Nanobody mutations against an ABM domain-containing protein

Target, an ABM domain-containing protein: MAIGAFVTLTPKVGAAAELLERTVDVIADVRTEPGNLMSVTLRDPDQPEKIFLFEIYRDQAAIAAHKVAAHSVEKGPAVHALFGEPLHTAWFETVDWPEDPRS

Starting nanobody, numbered sequentially along the chain: QVQLQESGGGLVQSGGSLRLSCAASRNLNDFNTMGWYRQAPGNQRELVASINFLGSTNYVDSVKGRFTISRDIAENTVYLQMNSLNPEDTAVYYCKGDLSDGFGSYDYWGKGTQVTVSS

Predicted starting complex, target first:
């Protein structure tokens, strides 16, 4: 079973554009991780300053590898510094997900 | 804004029991994994027990069969039941929450609670 995450990012006042730019940059690197099956950056038109992520990882080992990936270590702190609130994540187990949707 | 508050530590005789509590300021389901770590004087902080968002648990060998990690989602609290305590269990016990995603992992730690087991 794959693992899903829905992430909400709330920027500091005035930081929304920079947070979006840095998030898109990091998420491009996240998609290169073998265990990341999907990562999509989303906007809600009713909450234009917030940024949302929808992600699928192969398993818990993939999440552990993500924690120590070079791009996470190198770029994560600059993204985190722009948060006005700690990130919020909802975790899911997939019920139906195609094997290796990108391989 | 993310706070973890431990309680339940103290002095106990060898063979005794304690239950540690970790109250979170956020819904426990926001955490991928929560756990208890301990640090004795002169040692590195070590994992004791963990529980993930699916309820799967993991224990270091030295506590298997004696310690039980559990959680109460309605109370946003994680517990560590410690039975058959011995002096080697003396340490500061820390609650940890893993809020990871998209940007690596961000670990949140409580302040710690002292557990002292007298012989």

Every structure and binding effect here is a computer prediction rather than a measurement.

Round 1. In the starting design, the first template, CDR1 Asp30 hydrogen-bonds to target His88 and Trp91, and CDR3 Ser105 touches target Lys67. What do D30R and S105T do?

Prediction: Binding is about the same, and the template stays. Arg30 loses target His88 but keeps its backbone bond to Trp91, while Thr105 still meets Lys67.

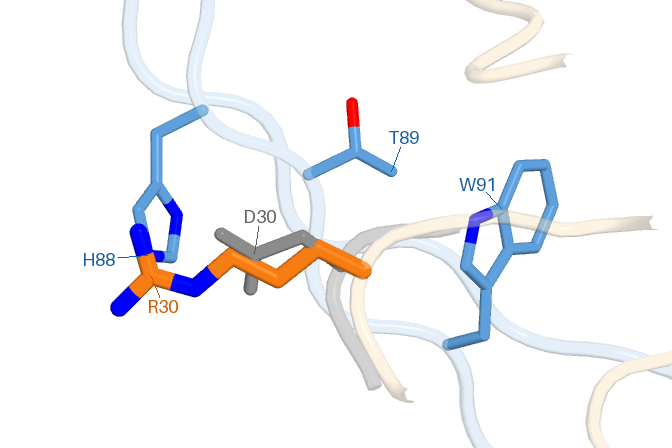
D30R, with the old side chain gray, the new one orange, and target His88, Thr89 and Trp91 blue. In every panel, a dashed line is a polar contact in that particular model; the text counts only contacts that most of the models share.

Round 2. CDR2 Phe53 rests against target Ile3, Trp91 and Phe92, and CDR3 Lys96 lies near the like-charged target Lys67. How does a design with F53I and K96Q fare?

Prediction: It binds more weakly and is set aside. It cannot be placed reliably on the target, so its contacts are unknown. Losing the aromatic ring may outweigh any relief of charge repulsion.

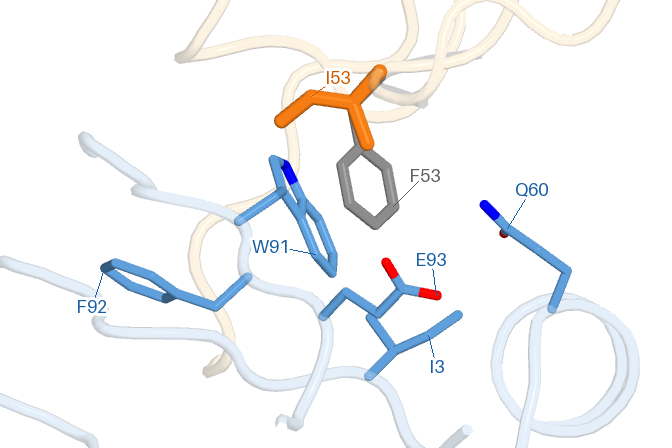
F53I, overlaid on the template's pose, with target Ile3, Trp91 and Phe92.

Round 3. In CDR3, Asp98 forms a salt bridge with target Lys67, while Asp101 touches target Val7 and Thr89 near the acidic Glu55. What follows from D98Y and D101L?

Prediction: Little changes, and neither is kept. Tyr98 meets target Ile63 and Lys67, and Leu101 reaches target Ala5, Tyr57, Ile63, His66 and Trp91. New nonpolar contact may offset the lost salt bridge.

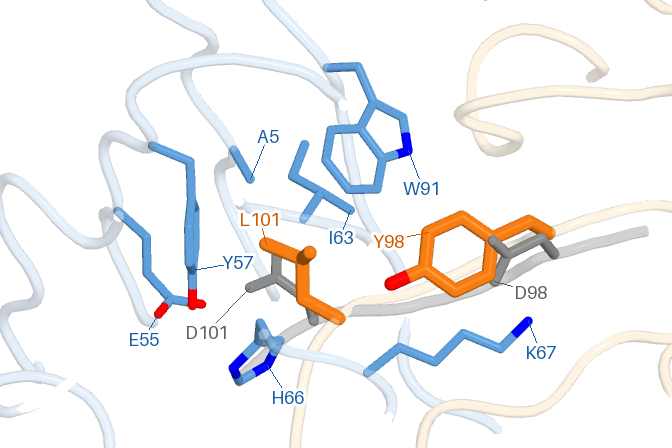
D98Y and D101L with target Tyr57, Ile63, Lys67 and Trp91.

Round 4. Asp30 bonds to target His88, and CDR3 Leu99 only grazes target Leu87. What is the effect of D30S with L99I?

Prediction: The variant is roughly level with the template, which stays. Ser30 trades target His88 for a hydrogen bond to the Thr89 backbone, perhaps an even exchange, and Ile99 remains peripheral.

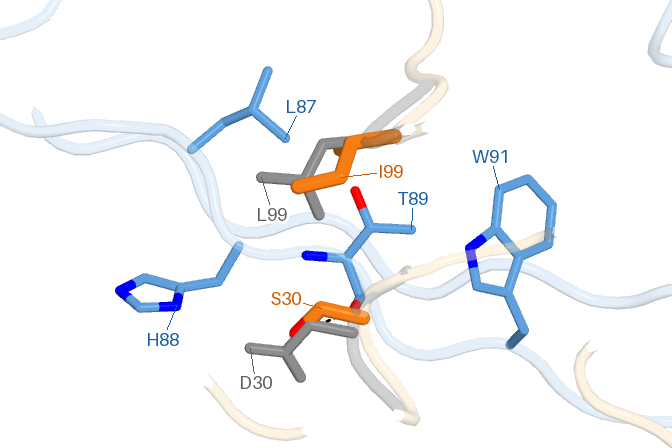
D30S and L99I with target Leu87, His88 and Thr89.

Round 5. Phe53 lies on the target's strand residues Ile3, Trp91 and Phe92. What does F53H do alone?

Prediction: This is a predicted loss, with no dependable bound structure, so Phe53 stays. Histidine is aromatic but smaller and more polar. Together with round 2, this suggests that the patch prefers a large nonpolar ring.

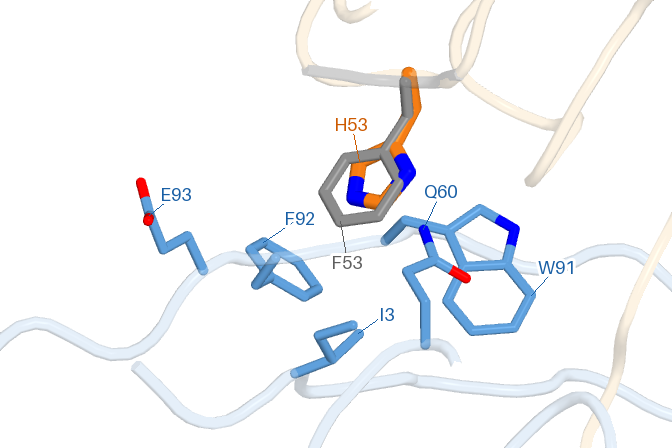
F53H, overlaid on the template's pose, with target Ile3, Trp91 and Phe92.

Round 6. Asp30 contacts target His88 and Trp91, and CDR3 Phe103 sits among target Leu9, Thr23, Val26, Leu53, Val79 and Phe83. What happens with D30E and F103V?

Prediction: A large predicted gain makes this the template. Glu30 keeps the aspartate's contacts and adds target Thr89, including a bond to its backbone. Val103 touches target Leu9, Val26 and Val79, and binder Leu99 settles against target Leu87. Longer reach at 30 and an easier fit at 103 may both contribute, but this round cannot separate them.

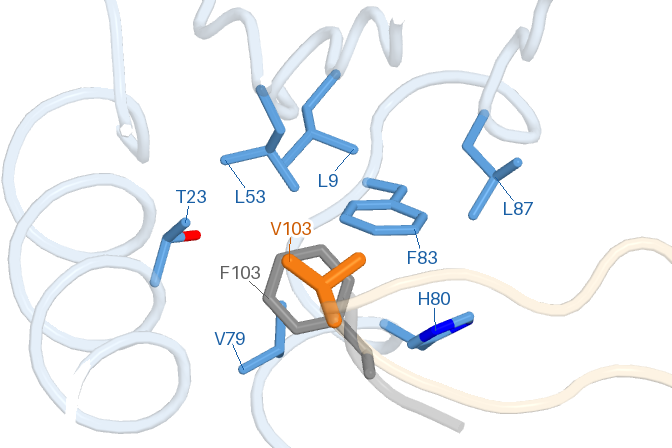
F103V with target Leu9, Thr23, Leu53, Val79 and Phe83.

Round 7. CDR1 Thr33 makes only glancing contact with target Gln60. What does T33V do?

Prediction: Binding is essentially unchanged, and Thr33 stays. Valine is similarly marginal, suggesting that the hydroxyl matters little in this template.

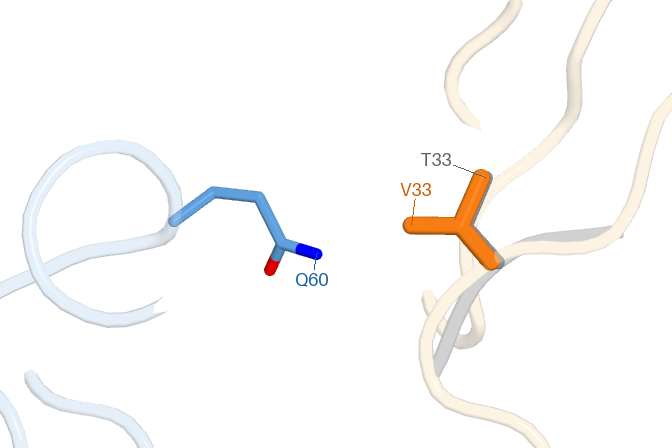
T33V beside target Gln60.

Round 8. CDR1 Arg26 hydrogen-bonds to target His88 and the backbone of Pro86 and Leu87, while Leu99 leans on target Leu87. How do R26L and L99Q affect binding?

Prediction: There is no clear difference, and neither is adopted. Leu26 gives up the arginine's bonds, while Gln99 keeps contact with target Leu87 and bonds to its backbone, possibly compensating.

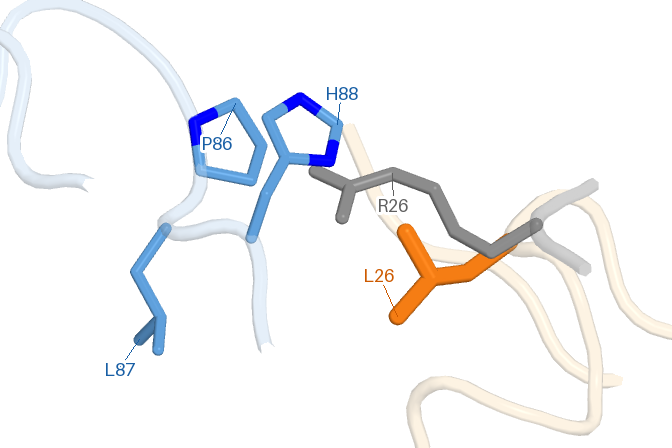
R26L with target Pro86, Leu87 and His88.

Round 9. Val103 contacts target Leu9, Val26 and Val79. What comes of V103P?

Prediction: Binding holds steady, and the template keeps valine. Pro103 meets target Val26, Leu53 and Val79, so this pocket seems to accept another compact nonpolar residue.

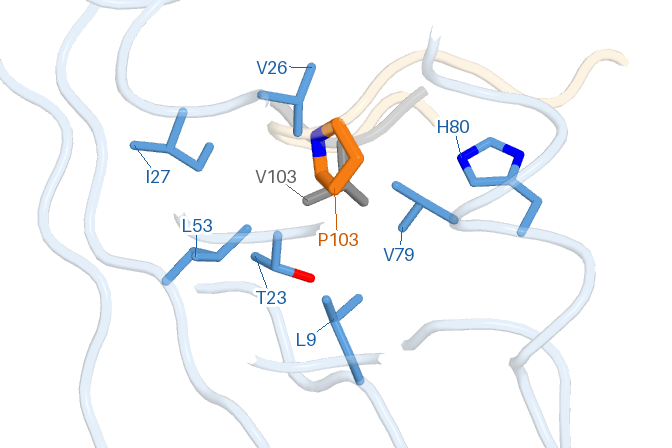
V103P with target Leu9, Val26, Leu53 and Val79.

Round 10. Glu30 engages target His88, Thr89 and Trp91. What does E30S do?

Prediction: The variant is predicted to bind more weakly and is dropped. Ser30 keeps the hydrogen bonds but no longer lies against target His88 and Thr89, and binder Arg26 loses its hold on target Pro86 and His88. Glutamate's length probably supports this cluster, which would fit serine doing about as well as the short aspartate in round 4.

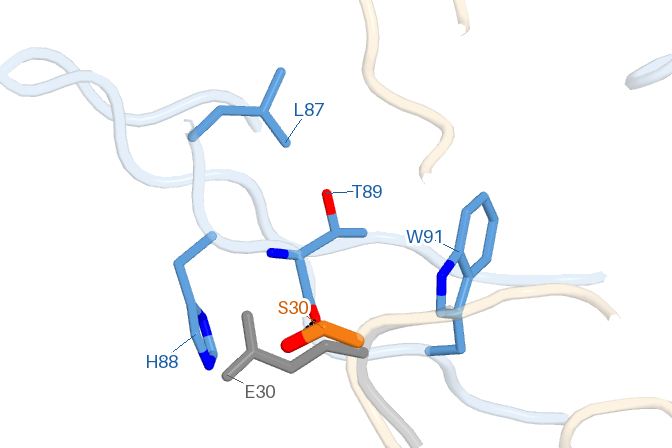
E30S with target His88, Thr89 and Trp91.

Round 11. CDR3 Gly102 bonds through its backbone to target Glu55. What is the result of G102R?

Prediction: A loss is predicted, so glycine stays. Arg102 forms a salt bridge with target Glu55 and touches Val7, Ile27, Leu53 and His66, while binder Asp101 loses target Val7. These contacts do not explain the loss, though burying a bulky charged group among largely nonpolar residues may be costly.

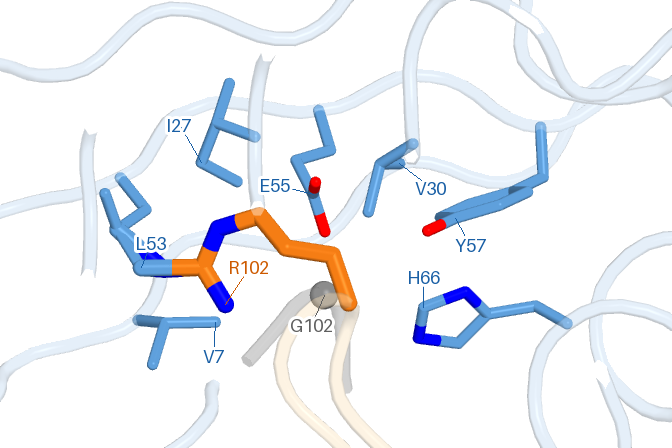
G102R with target Val7, Ile27, Leu53, Glu55 and His66.

Round 12. In CDR3, Ser100 only brushes target Lys67 and Trp91, and Tyr106 rests on target His80. What do S100V and Y106E bring?

Prediction: The design is predicted to bind more tightly and becomes the template. Val100 presses against target Lys67 and Trp91 and makes a backbone bond to Thr89, while Glu106 adds a hydrogen bond to target His80. Target Lys67 loses both its like-charge contact with binder Lys96 and its salt bridge with binder Asp107. The fuller packing, the new bonds or both could be responsible.

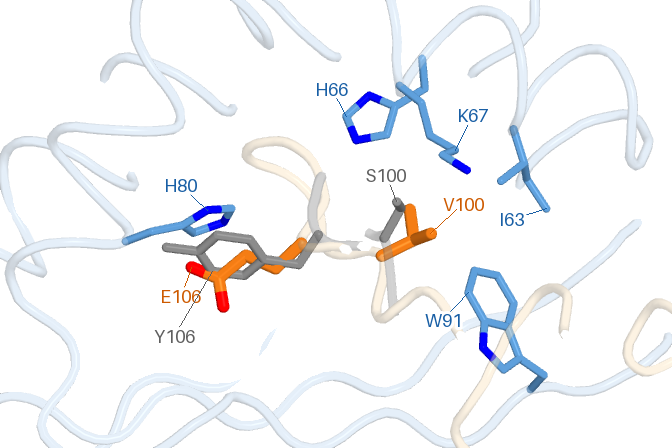
S100V and Y106E with target Lys67, His80 and Trp91.

Round 13. Asp101 now touches target Val7 and Leu87 and bonds to His66 and His80. How does D101S fare?

Prediction: It gives a predicted gain and joins the template. Ser101 retains target Val7 and the backbone bond to His66, while binder Val103 gains target Leu9 and a backbone bond to His80. A small neutral residue probably suits this partly nonpolar site better than a charge. The bulkier leucine brings no net gain in round 3, although D98Y clouds that comparison.

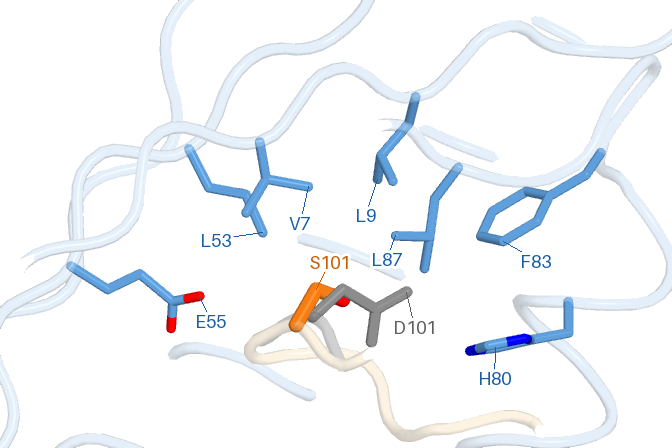
D101S with target Val7, Glu55, His80 and Leu87.

Round 14. Val100 lies against target Lys67 and Trp91, and Val103 against target Leu9, Thr23, Val26 and Val79. What happens with V100S and V103F?

Prediction: Binding weakens, and the template stands. Ser100 keeps only target Trp91. Phe103 reaches target Leu53 and Phe83 but loses Thr23, Val26 and the backbone bond to His80. Thinner packing at 100 or a loop displaced by the ring could account for it.

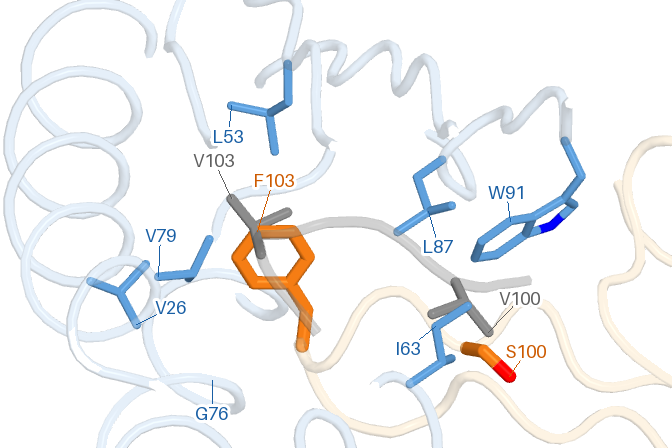
V103F and V100S, with the template overlaid on the new pose, near target Val26, Leu53, Val79 and Trp91.

Round 15. Glu30 contacts target His88 and Trp91, and Val103 occupies its pocket with a backbone bond to target His80. What do E30D and V103I do?

Prediction: The pair is a predicted loss and is not kept. Asp30 retains glutamate's contacts, but binder Arg26 again lets go of target Pro86 and His88. Ile103 touches target His80 without that bond and loses Leu9. The echo of round 10 suggests that length matters at 30, though isoleucine may share the cost.

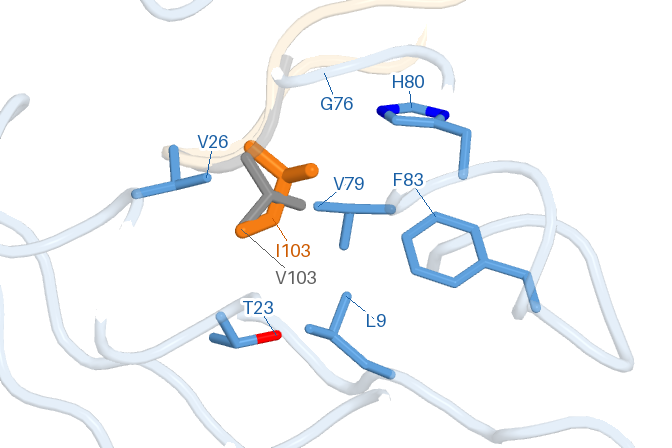
V103I with target Leu9, Thr23, Val26, Val79 and His80.

Round 16. Val100 contacts target Lys67, Thr89 and Trp91, and Ser101 contacts target Val7 and His66. What follows from V100S with S101D?

Prediction: The variant is predicted to bind far more weakly and is discarded. Ser100 loses target Lys67. Asp101 bonds to target His80, while binder Val103 loses its own bond to that residue. Round 13 implicates the aspartate, and V100S may add to the loss.

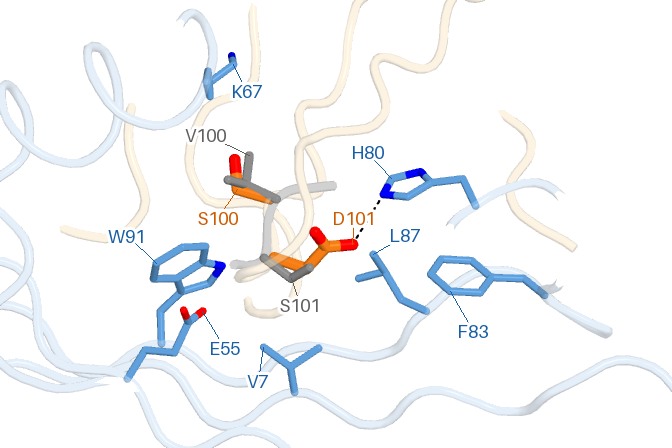
S101D and V100S with target Val7, Lys67, His80 and Trp91.

Round 17. Leu99 sits against target Leu87. What is the effect of L99M?

Prediction: Binding is much the same, and the template stays. Met99 makes the same contact, suggesting that this position is tolerant of shape.

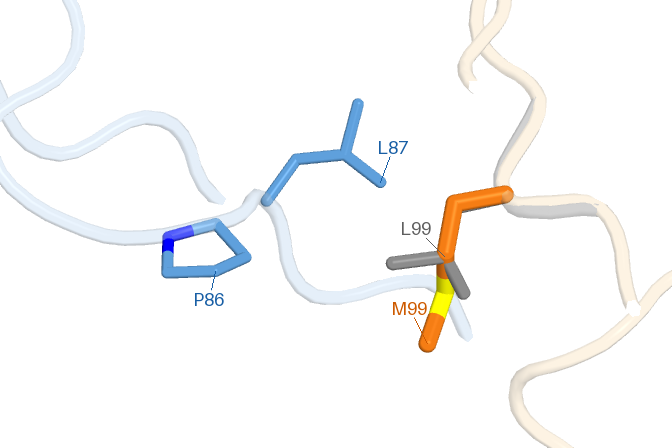
L99M with target Pro86 and Leu87.

The best design is the template from round 13. It carries D30E, S100V, D101S, F103V and Y106E and is predicted to bind far more tightly than the start, with a confidently modelled interface.

Final nanobody: QVQLQESGGGLVQSGGSLRLSCAASRNLNEFNTMGWYRQAPGNQRELVASINFLGSTNYVDSVKGRFTISRDIAENTVYLQMNSLNPEDTAVYYCKGDLVSGVGSEDYWGKGTQVTVSS

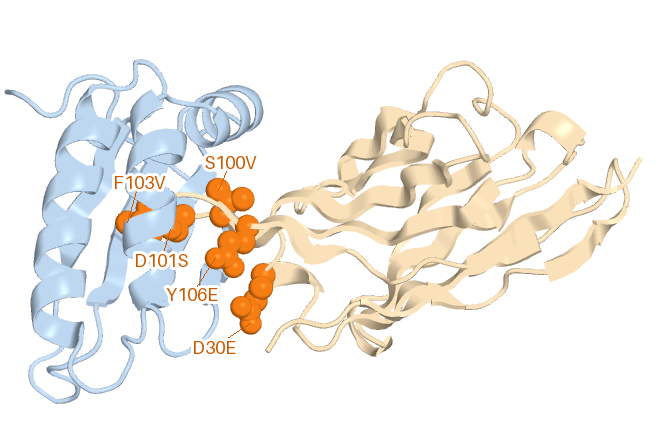
The final complex, with the target pale blue, the nanobody pale orange and the mutated side chains as orange spheres.

Against this target, the predictions favor a compact, uncharged stretch in the binder's CDR3. That means nonpolar Val100 against target Lys67 and Trp91, small neutral Ser101 beside target Val7, Gly102 bonding through its backbone to target Glu55 and His66, and valine or proline at 103 in the pocket around target Val26 and Val79. Acidic residues fit on the flanks, where Asp98 pairs with target Lys67 and Glu106 bonds to target His80, though neither is tested alone.

Along the target's strands, the predictions favor the long Glu30, which appears to support binder Arg26 at target His88, and the nonpolar aromatic Phe53 against target Ile3 and Trp91. Binder positions 33 and 99 tolerate the mutations tried. The changes to avoid, by these predictions, are shortening Glu30, replacing Phe53 with a smaller or more polar residue, putting aspartate at 101 or arginine at 102 and, less certainly, returning 100 to serine or enlarging Val103.